The binder covers a face of an FHA domain containing protein from Lentisphaera, where strands bearing hydrophobic, aromatic and charged side chains are bordered by largely polar loops. The binder is an antibody Fv with a heavy chain (HC) and a light chain (LC). All structures and binding effects described here are inferred by computation, and none has been observed experimentally.

Target sequence: MKGIKKHRVAFLDIKRLDEQVQTYKLKEGDTIIGRTKDNSIQLAFPNISRHHSKISFSNETYSIEDLESTNGTYVNGISIAKCVLHPNDVIEIGDTHLFYYEREELIS

Starting binder: VH: QVQLVESGGGVVQPGRSLRLSCAASGFTFSDYHMHWVRQTPDRGLEWVAIILRYRGKQFYADSVKGRFTISRDNYKNTLYLQMNSLRAEDTAVYFCARTLTGEGTPHFMAYWGQGTLVTVSS VL: DIQMTQSPSTLSASVGDRVTITCRASQSIADRLAWYQQKPGKAPKLLIYKASTLETGVPSRFSGSGSGTEFTLTISGLQPDDFVTYYCLQGGLRSTFGQGTKVEIK

Here is the predicted structure of the unmutated complex.
Amino acid sequence: MKGIKKHRVAFLDIKRLDEQVQTYKLKEGDTIIGRTKDNSIQLAFPNISRHHSKISFSNETYSIEDLESTNGTYVNGISIAKCVLHPNDVIEIGDTHLFYYEREELIS
Amino acid sequence: QVQLVESGGGVVQPGRSLRLSCAASGFTFSDYHMHWVRQTPDRGLEWVAIILRYRGKQFYADSVKGRFTISRDNYKNTLYLQMNSLRAEDTAVYFCARTLTGEGTPHFMAYWGQGTLVTVSS
Amino acid sequence: DIQMTQSPSTLSASVGDRVTITCRASQSIADRLAWYQQKPGKAPKLLIYKASTLETGVPSRFSGSGSGTEFTLTISGLQPDDFVTYYCLQGGLRSTFGQGTKVEIK
């Protein structure tokens, strides 16, 4: 036995129009997504609410919740209030895609 | 100039398979999401499937999910629709379509092929 | 999935008339609505996207309005080439079309 431990970490690849992909590593605290600078992920565009969506971690899983946004939060093309995220889910907020995925990382 | 040309349509019996192709030219194929849409006189336009440019994620209409597979070959600039377990209600003209923009949402279909006819009959 | 209900199914009009076609979404789609024109034997042509933005080369007699669940296409001063079929589309990852409106000469 090597004594090496692994855990799953989650990421968002953030893609909007002709912009390059930005990768965000999710943490176990809340991740707030919205237009203003006080969000964890700022999407500074007019069709995004000031505080649009929240990603939270509970029971070893990540969930996304719409924060009563003007234009809604969509997961795999379906408008949601709150749902659990699964690997390869596609989140839409305004005109932005956020690709949810997981990797195994070694605990050192 | 953007061009999309569908091929592979024909007459087939229920339960059989067909593969449609859509040859693309006049734009950077890998930069765009691509759709299949079908049409009958009675039902009008029906969206069938999309394949995203980023990570190749695919979504399907419920009527075809589990039977049809959308795919793309960015080297050959070609979009595909593999249609398995065909039913009479799959009879339609099938169009491929390119999105208005290469990125994000919404996924408006801006450029269309002329379509290929698929007839499923016994 | 989001259902799109388009009305009327058929519309009779004369050249020069102003006509309005309505599309209703089963849930809010914000401005993710497009309008298409289709001539017999041809592929659909994009007229309007994002509810109200005219596609390049589309005549200014076409206009779109609405957001959320209710959308309209207006044609001000119908021309002979406008007596064809029109579709709305909601442009989510899982797109859906309305059932179409045929505009016929009176």
């Amino acid at each position: 036995m090597k004594g090496i431990k692994k855990h799953r970490v989650a990421f968002l690849d953030i893609k909007r129009l002709d912009e390059q992909v930005q990768t965000y590593k999710l943490k176990e605290g809340d991740t707030i997504i919205g237009r203003t600078k006080d969000n964890s992920i700022q999407l500074a565009f007019p069709n995004i609410s000031r505080h649009h969506s929240k990603i939270s971690f509970s029971n070893e899983t990540y969930s996304i919740e719409d924060l009563e946004s003007t234009n809604g939060t969509y997961v795999n093309g379906i408008s949601i209030a709150k749902c659990v995220l699964h690997p390869n889910d596609v989140i839409e907020i305004g005109d932005t895609h956020l690709f949810y995925y997981e990797r195994e990382e070694l605990i050192s | 100039q953007v061009q999309l040309v569908e091929s592979g349509g024909g007459v087939v019996q229920p339960g059989r398979s067909l593969r449609l192709s859509c040859a693309a030219s006049g734009f950077t194929f890998s930069d765009y999401h691509m759709h299949w849409v079908r049409q009958t006189p009675d039902r009008g336009l029906e969206w069938v499937a999309i394949i995203l440019r980023y990570r190749g994620k695919q979504f399907y209409a419920d009527s075809v999910k589990g039977r049809f597979t959308i795919s793309r070959d960015n080297y050959k600039n070609t979009l595909y629709l593999q249609m398995n377990s065909l039913r009479a209600e799959d009879t339609a003209v099938y169009f491929c379509a390119r999105t208005l923009t290469g990125e994000g949402t919404p996924h408006f279909m801006a450029y269309w092929g002329q379509g290929t006819l698929v007839t499923v009959s016994s | 999935d989001i259902q799109m209900t388009q009305s009327p199914s058929t519309l009779s009009a004369s050249v020069g008339d102003r006509v309005t076609i309505t599309c209703r979404a089963s849930q809010s789609i914000a401005d993710r609505l497009a309008w298409y024109q289709q001539k017999p034997g041809k592929a659909p042509k994009l007229l309007i996207y994002k509810a109200s933005t005219l596609e390049t080369g589309v005549p200014s007699r076409f206009s779109g309005s609405g957001s959320g669940t209710e959308f309209t296409l207006t044609i001000s001063g119908l021309q002979p080439d406008d007596f064809v079929t029109y579709y709305c589309l909601q442009g989510g990852l899982r797109s859906t079309f309305g059932q179409g409106t045929k505009v016929e000469i009176k």

Numbering runs sequentially along each chain, without an antibody scheme. Binder residues carry HC or LC, and unprefixed residues belong to the target. Each candidate is compared with the parent sequence, the best design up to that point.

HC H107, in CDR-H3, lies against H97 and hydrogen-bonds to it. What does HC H107Y do?

Result: It underperforms by a wide margin in silico, and no reliable binding mode emerges. Tyrosine is longer than histidine and may not fit beside H97.

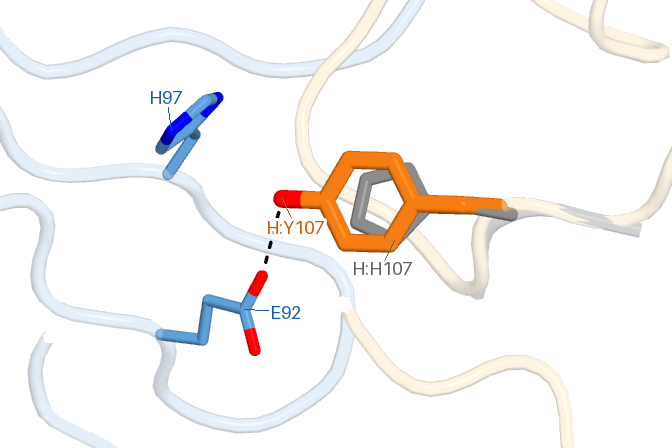
HC H107Y near target E92 and H97, with the old side chain gray, the new one orange and target residues blue. Each close-up shows one of several predicted models, with close polar atoms joined by dashes; a bond that most other predictions lack is treated as absent in the text.

HC K57 rests on V90 and hydrogen-bonds to the N88 backbone, while LC R32 lies on Y74 and forms a salt bridge with E92. How does HC K57S with LC R32W fare?

Result: The pair is predicted to be very damaging, leaving the binder's placement uncertain. Serine lacks lysine's reach and tryptophan lacks arginine's charge, so either could be responsible.

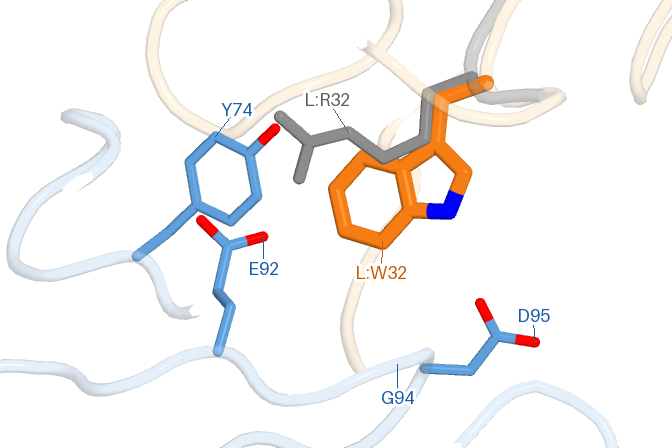
LC R32W laid onto the parent's pose, with Y74, E92, G94 and D95.

The backbone of LC S28 hydrogen-bonds to Y74, and LC L93, in CDR-L3, sits against N76, G77, V90 and E92. What follows from LC S28G with LC L93A?

Result: The calculation strongly disfavors this candidate and settles on no trustworthy complex. Alanine probably leaves a gap where leucine sat, though glycine might also loosen CDR-L1.

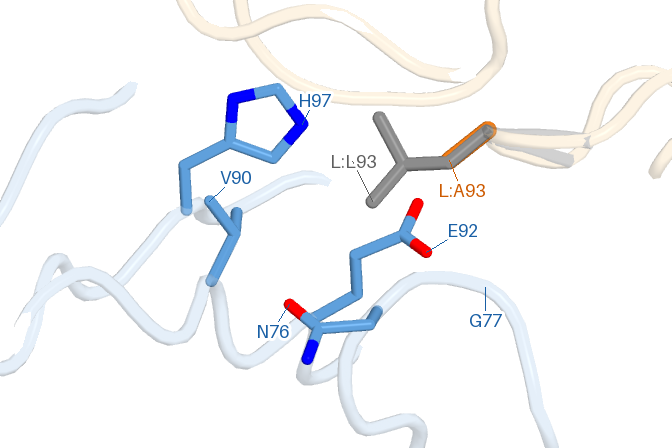
LC L93A laid onto the parent's pose, with N76, G77, V90, E92 and H97.

LC A30, in CDR-L1, touches N71. How does the long, positive side chain of LC A30R compare?

Result: The edit is computed to be unfavorable. Without a dependable pose, there are no contacts to explain why.

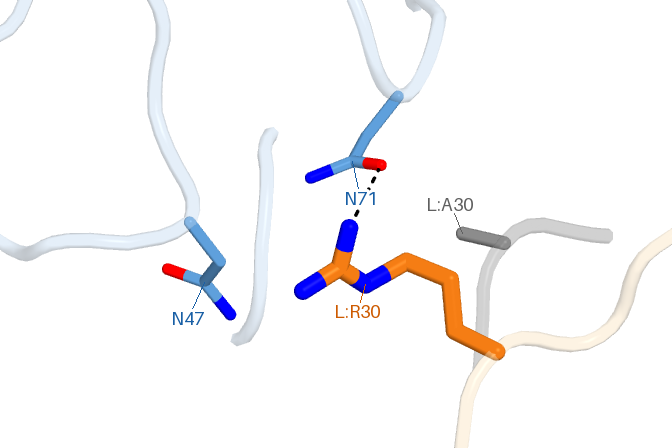
LC A30R with N47 and N71.

HC R53, in CDR-H2, sits near the like charge of K15. HC T105, in CDR-H3, contacts E92 and H97 and hydrogen-bonds to the backbones of G94 and D95. What happens with HC R53Y and HC T105S?

Result: The candidate outperforms in silico and becomes the parent sequence. The tyrosine lies against K15, while the serine only grazes L17 and D95. HC H33 takes over from HC H107 in hydrogen-bonding to H97, the HC G104 backbone bonds to D95, and LC S28 loses its bond to Y74. Relief of charge repulsion and a resettled CDR-H3 are both plausible causes, and the edits cannot be credited separately.

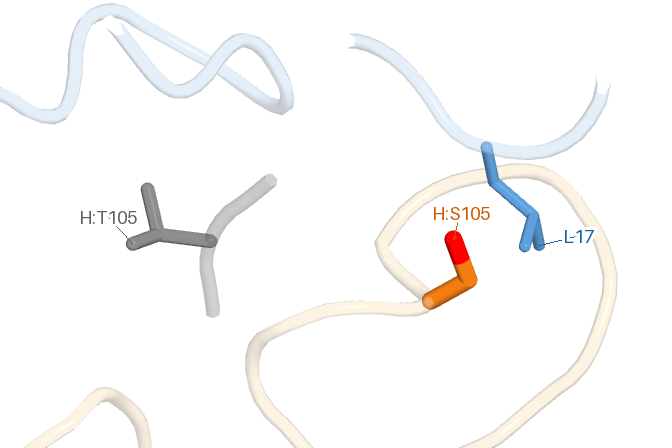
HC T105S with L17, the old binder laid onto the new pose.

HC P106 rests on D95 and H97, and LC R32 still engages Y74 and E92. What comes of HC P106R with LC R32K?

Result: This pair is disfavored by the calculation. The new arginine contacts L17 instead, and the lysine keeps the E92 salt bridge but leaves Y74. Charge alone may not replace what the flat ring of proline or the guanidinium of arginine offered these surfaces.

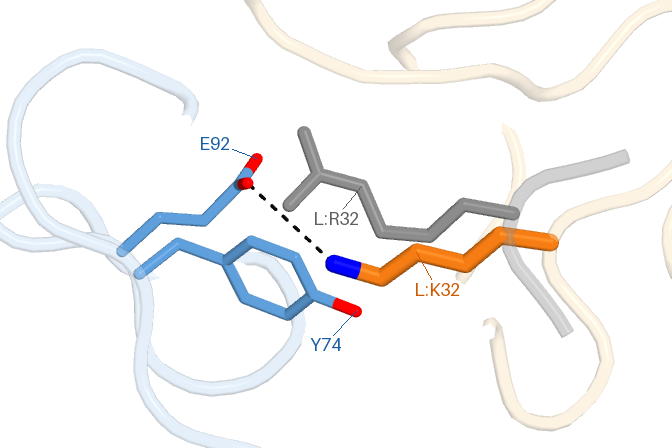
LC R32K with Y74 and E92.

The neighbors of LC L93 include both hydrophobic V90 and acidic E92. How does LC L93K suit them?

Result: It is predicted to be severely damaging, with no credible docked arrangement. The cost of burying a charge near V90 probably outweighs any attraction to E92.

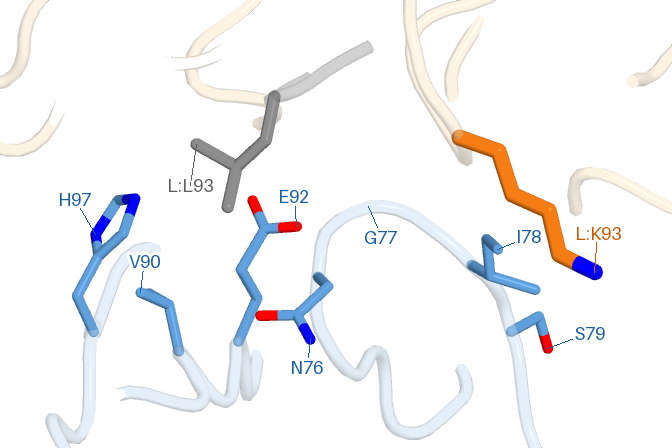
LC L93K laid onto the parent's pose, with N76, G77, I78, S79, V90, E92 and H97.

HC Y54 hydrogen-bonds to D13 and nestles among D13, K15, V21 and F99, whereas LC G92 only brushes E92. What is the effect of HC Y54I with LC G92T?

Result: The candidate underperforms heavily in silico. Isoleucine keeps K15 and F99 but loses D13 and V21, the threonine meets G77, and HC G104 loses its bond to D95. The missing ring and hydroxyl are a likely cause, although the threonine may contribute.

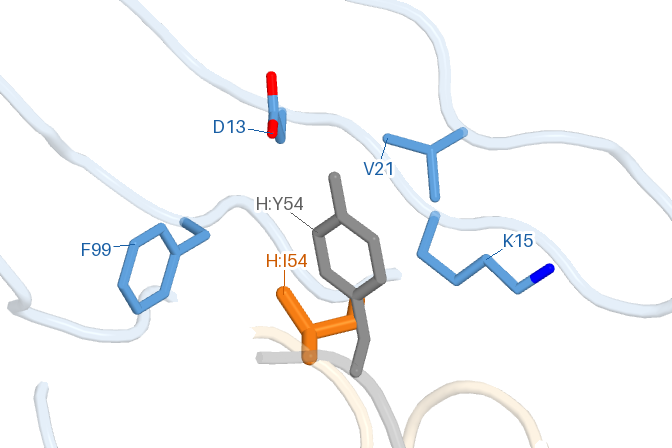
HC Y54I with D13, K15, V21 and F99.

Glutamine can donate a hydrogen bond, as HC Y54 does to D13. What does HC Y54Q do alone?

Result: It is computed to be highly unfavorable, and the pose becomes unreliable. Polarity is apparently insufficient, suggesting that the site needs tyrosine's broad ring as well.

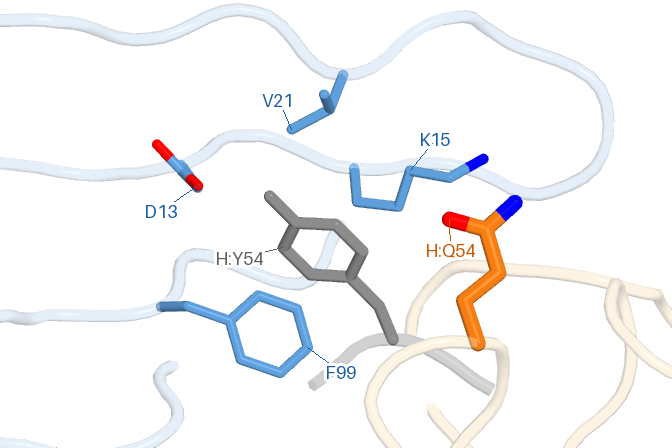
HC Y54Q laid onto the parent's pose, with D13, K15, V21 and F99.

HC T101 makes only a glancing contact with L17, and LC A30 touches N71. Where do HC T101I and LC A30T lead?

Result: The calculation disfavors them. The isoleucine finds no lasting partner, and the threonine simply keeps N71. HC H107 regains its bond to H97 while HC G104 loses its bond to D95, so the added bulk may unsettle CDR-H3 for little return.

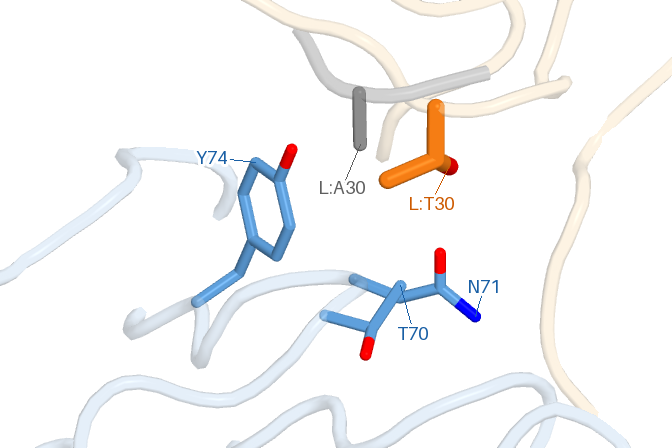
LC A30T with T70, N71 and Y74.

HC G104 bonds to D95 through its backbone, and LC S28 now just skims Y74 and S79. What about HC G104E with LC S28N?

Result: This candidate underperforms in silico. The asparagine remains peripheral, the glutamate has no stable contact, and HC H33 loses its bond to H97, although HC Y53 gains L17 and LC K50 pairs with D95. The loop may need glycine's flexibility, and an acid is an unlikely partner for D95.

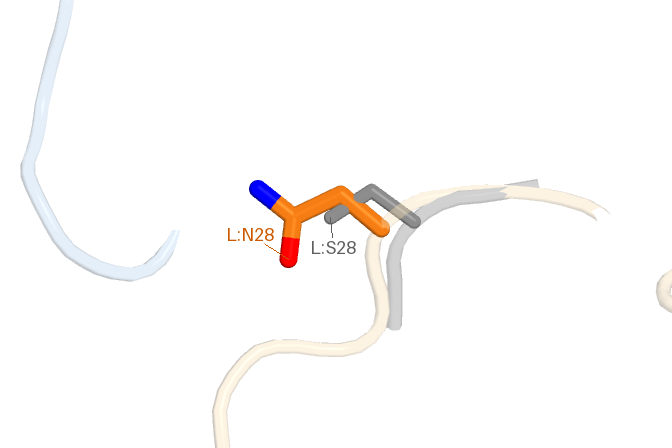
LC S28N, with no target residue close enough to be drawn.

LC L93Q puts an uncharged, polar side chain of similar size where leucine meets N76, G77, V90 and E92. How does the interface respond?

Result: The edit is predicted to be very damaging. The binder shifts and the glutamine lands on I78, while LC R32 comes away from Y74 and HC G104 loses its bond to D95. Together with the alanine and lysine candidates, this suggests that leucine's hydrophobic bulk helps position the whole Fv.

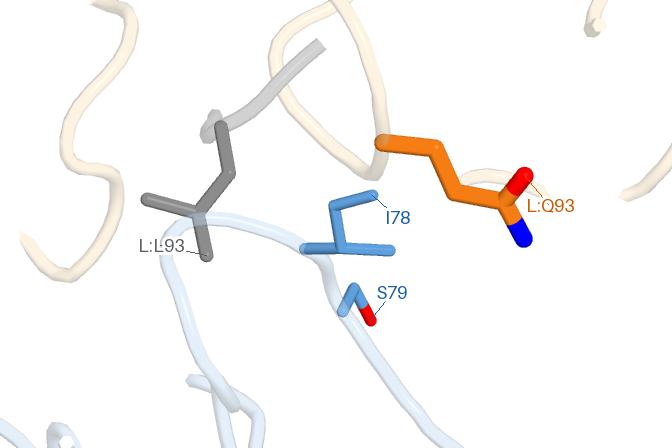
LC L93Q with I78 and S79, the old binder laid onto the new pose.

HC Y54 spans D13, K15, V21 and F99, and HC P106 covers D95 and H97. What happens under HC Y54A with HC P106N?

Result: The pair is strongly disfavored by the calculation, which finds no convincing pose. Losing the tyrosine could be enough, given the glutamine candidate, so little can be concluded about the asparagine.

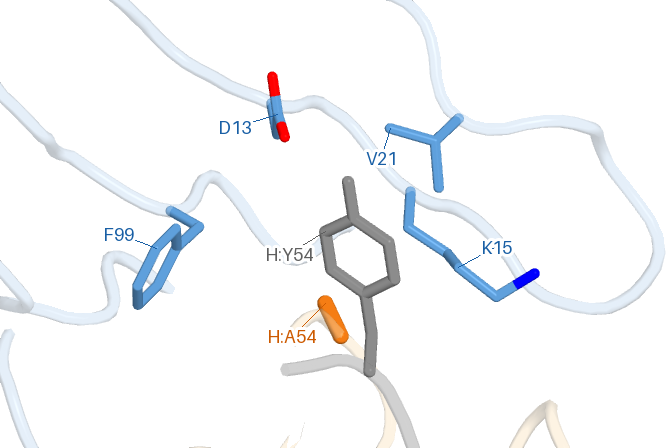
HC Y54A laid onto the parent's pose, with D13, K15, V21 and F99.

HC D31, in CDR-H1, lies near the like charge of D18, and the LC I29 backbone hydrogen-bonds to Y74. How do HC D31F and LC I29L perform?

Result: They are computed to be unfavorable. The phenylalanine makes no persistent contact, and the leucine scarcely reaches Y74. The bonds from HC H33 to H97 and HC G104 to D95 disappear, while HC H107 and LC K50 pick up those partners. Removing a repulsion seems not to make up for the disturbance.

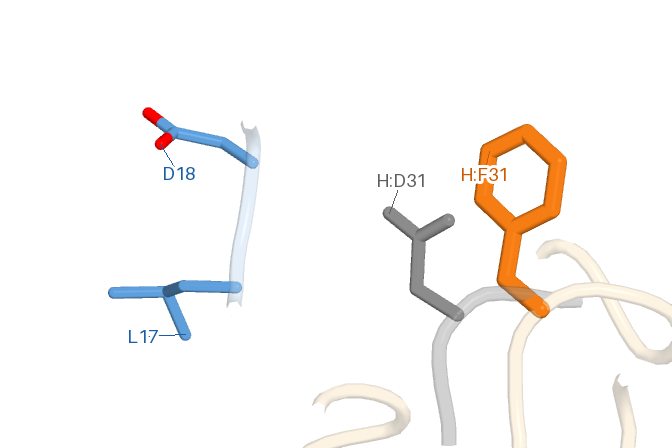
HC D31F with L17 and D18.

Starting again from HC P106 on D95 and H97, and LC I29 bonded to Y74, what do HC P106H and LC I29N bring?

Result: The pair is predicted to be advantageous and is carried forward in the parent sequence. Histidine preserves proline's contacts and adds a hydrogen bond to D95. The asparagine lies against Y74, and HC Y53 bonds to the L17 backbone. A ring that can donate a hydrogen bond plausibly suits this acidic spot, but either edit could supply the gain.

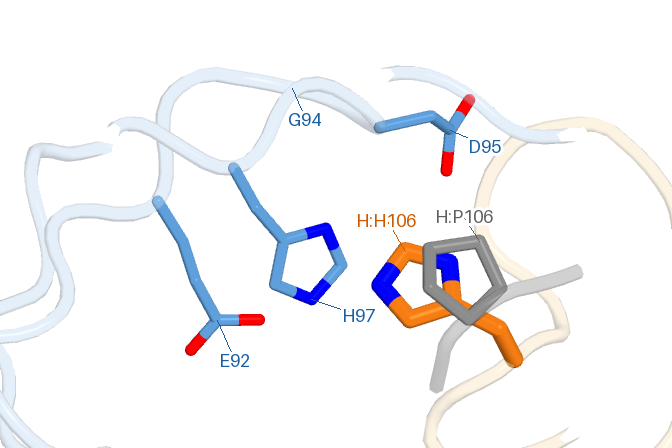
HC P106H with E92, G94, D95 and H97.

In this parent sequence, LC A30 only lightly touches N71 and Y74. What does LC A30R do here?

Result: It is favored by the calculation and joins the parent sequence. The arginine forms a salt bridge with D66, hydrogen-bonds to S79, and lies along N71, G72 and S79. LC N29 also bonds to the G77 backbone, and framework residue LC I2 meets I78. The same edit was disfavored earlier, so the intervening edits, perhaps neighboring LC I29N, seem to let arginine reach these partners.

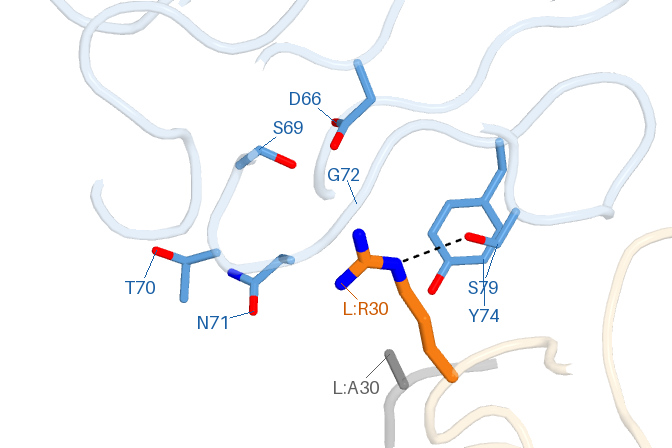
LC A30R with D66, S69, T70, N71, G72, Y74 and S79.

HC R55 forms a salt bridge with D13 and rests on F99 and Y101, but it is also close to the positive R103. How does HC R55L compare?

Result: It is predicted to be tolerated, with essentially no change, and the parent sequence stays. Leucine keeps only F99, HC K57 also reaches F99, and the distant bridge from LC R30 to D66 is lost. Giving up the attraction to D13 may be offset by escaping R103.

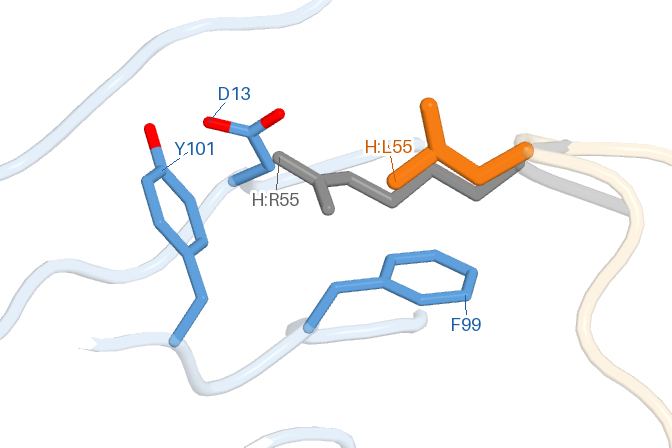
HC R55L with D13, F99 and Y101.

The best design overall carries HC R53Y, HC T105S, HC P106H, LC I29N and LC A30R. It far outperforms the starting binder in silico, and its interface is modelled with confidence.

Final binder: VH: QVQLVESGGGVVQPGRSLRLSCAASGFTFSDYHMHWVRQTPDRGLEWVAIILYYRGKQFYADSVKGRFTISRDNYKNTLYLQMNSLRAEDTAVYFCARTLTGEGSHHFMAYWGQGTLVTVSS VL: DIQMTQSPSTLSASVGDRVTITCRASQSNRDRLAWYQQKPGKAPKLLIYKASTLETGVPSRFSGSGSGTEFTLTISGLQPDDFVTYYCLQGGLRSTFGQGTKVEIK

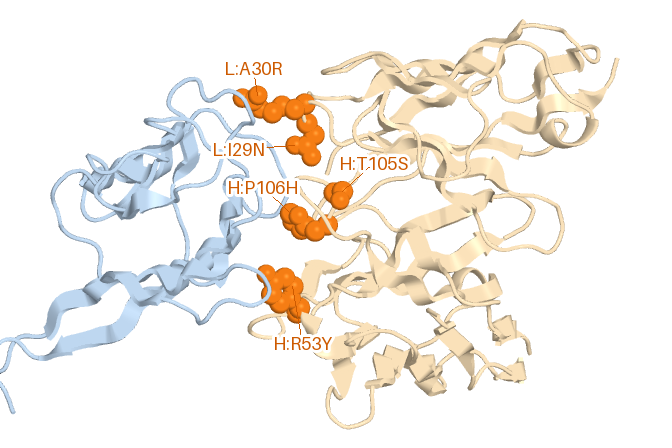
The whole final complex, with the target pale blue, the binder pale orange and side chains that differ from the start as orange spheres.

What, then, does this target want from a binder? The predictions most clearly favor tyrosine at HC 54, covering V21 and F99 while bonding to D13, and leucine at LC 93, against V90 and the N76–G77 loop. They also favor arginine at LC 32, which serves both Y74 and E92, and histidine over tyrosine at HC 107.

Around these anchors, the preferred design supplies hydrogen-bond donors to acidic residues: histidine at HC 106 for E92 and D95, the glycine backbone at HC 104 for D95, and arginine at LC 30 for D66. That arginine is favored only in the later background, which includes asparagine at LC 29. Tyrosine at HC 53 beside K15 and serine at HC 105 are supported as a pair, while HC 55 accepts either arginine or leucine.

The predictions argue against small or polar replacements at LC 93, giving up the aromatic ring at HC 54, and adding bulk where it finds no partner. They also show that an edit disfavored in one parent sequence can be favored once its surroundings change.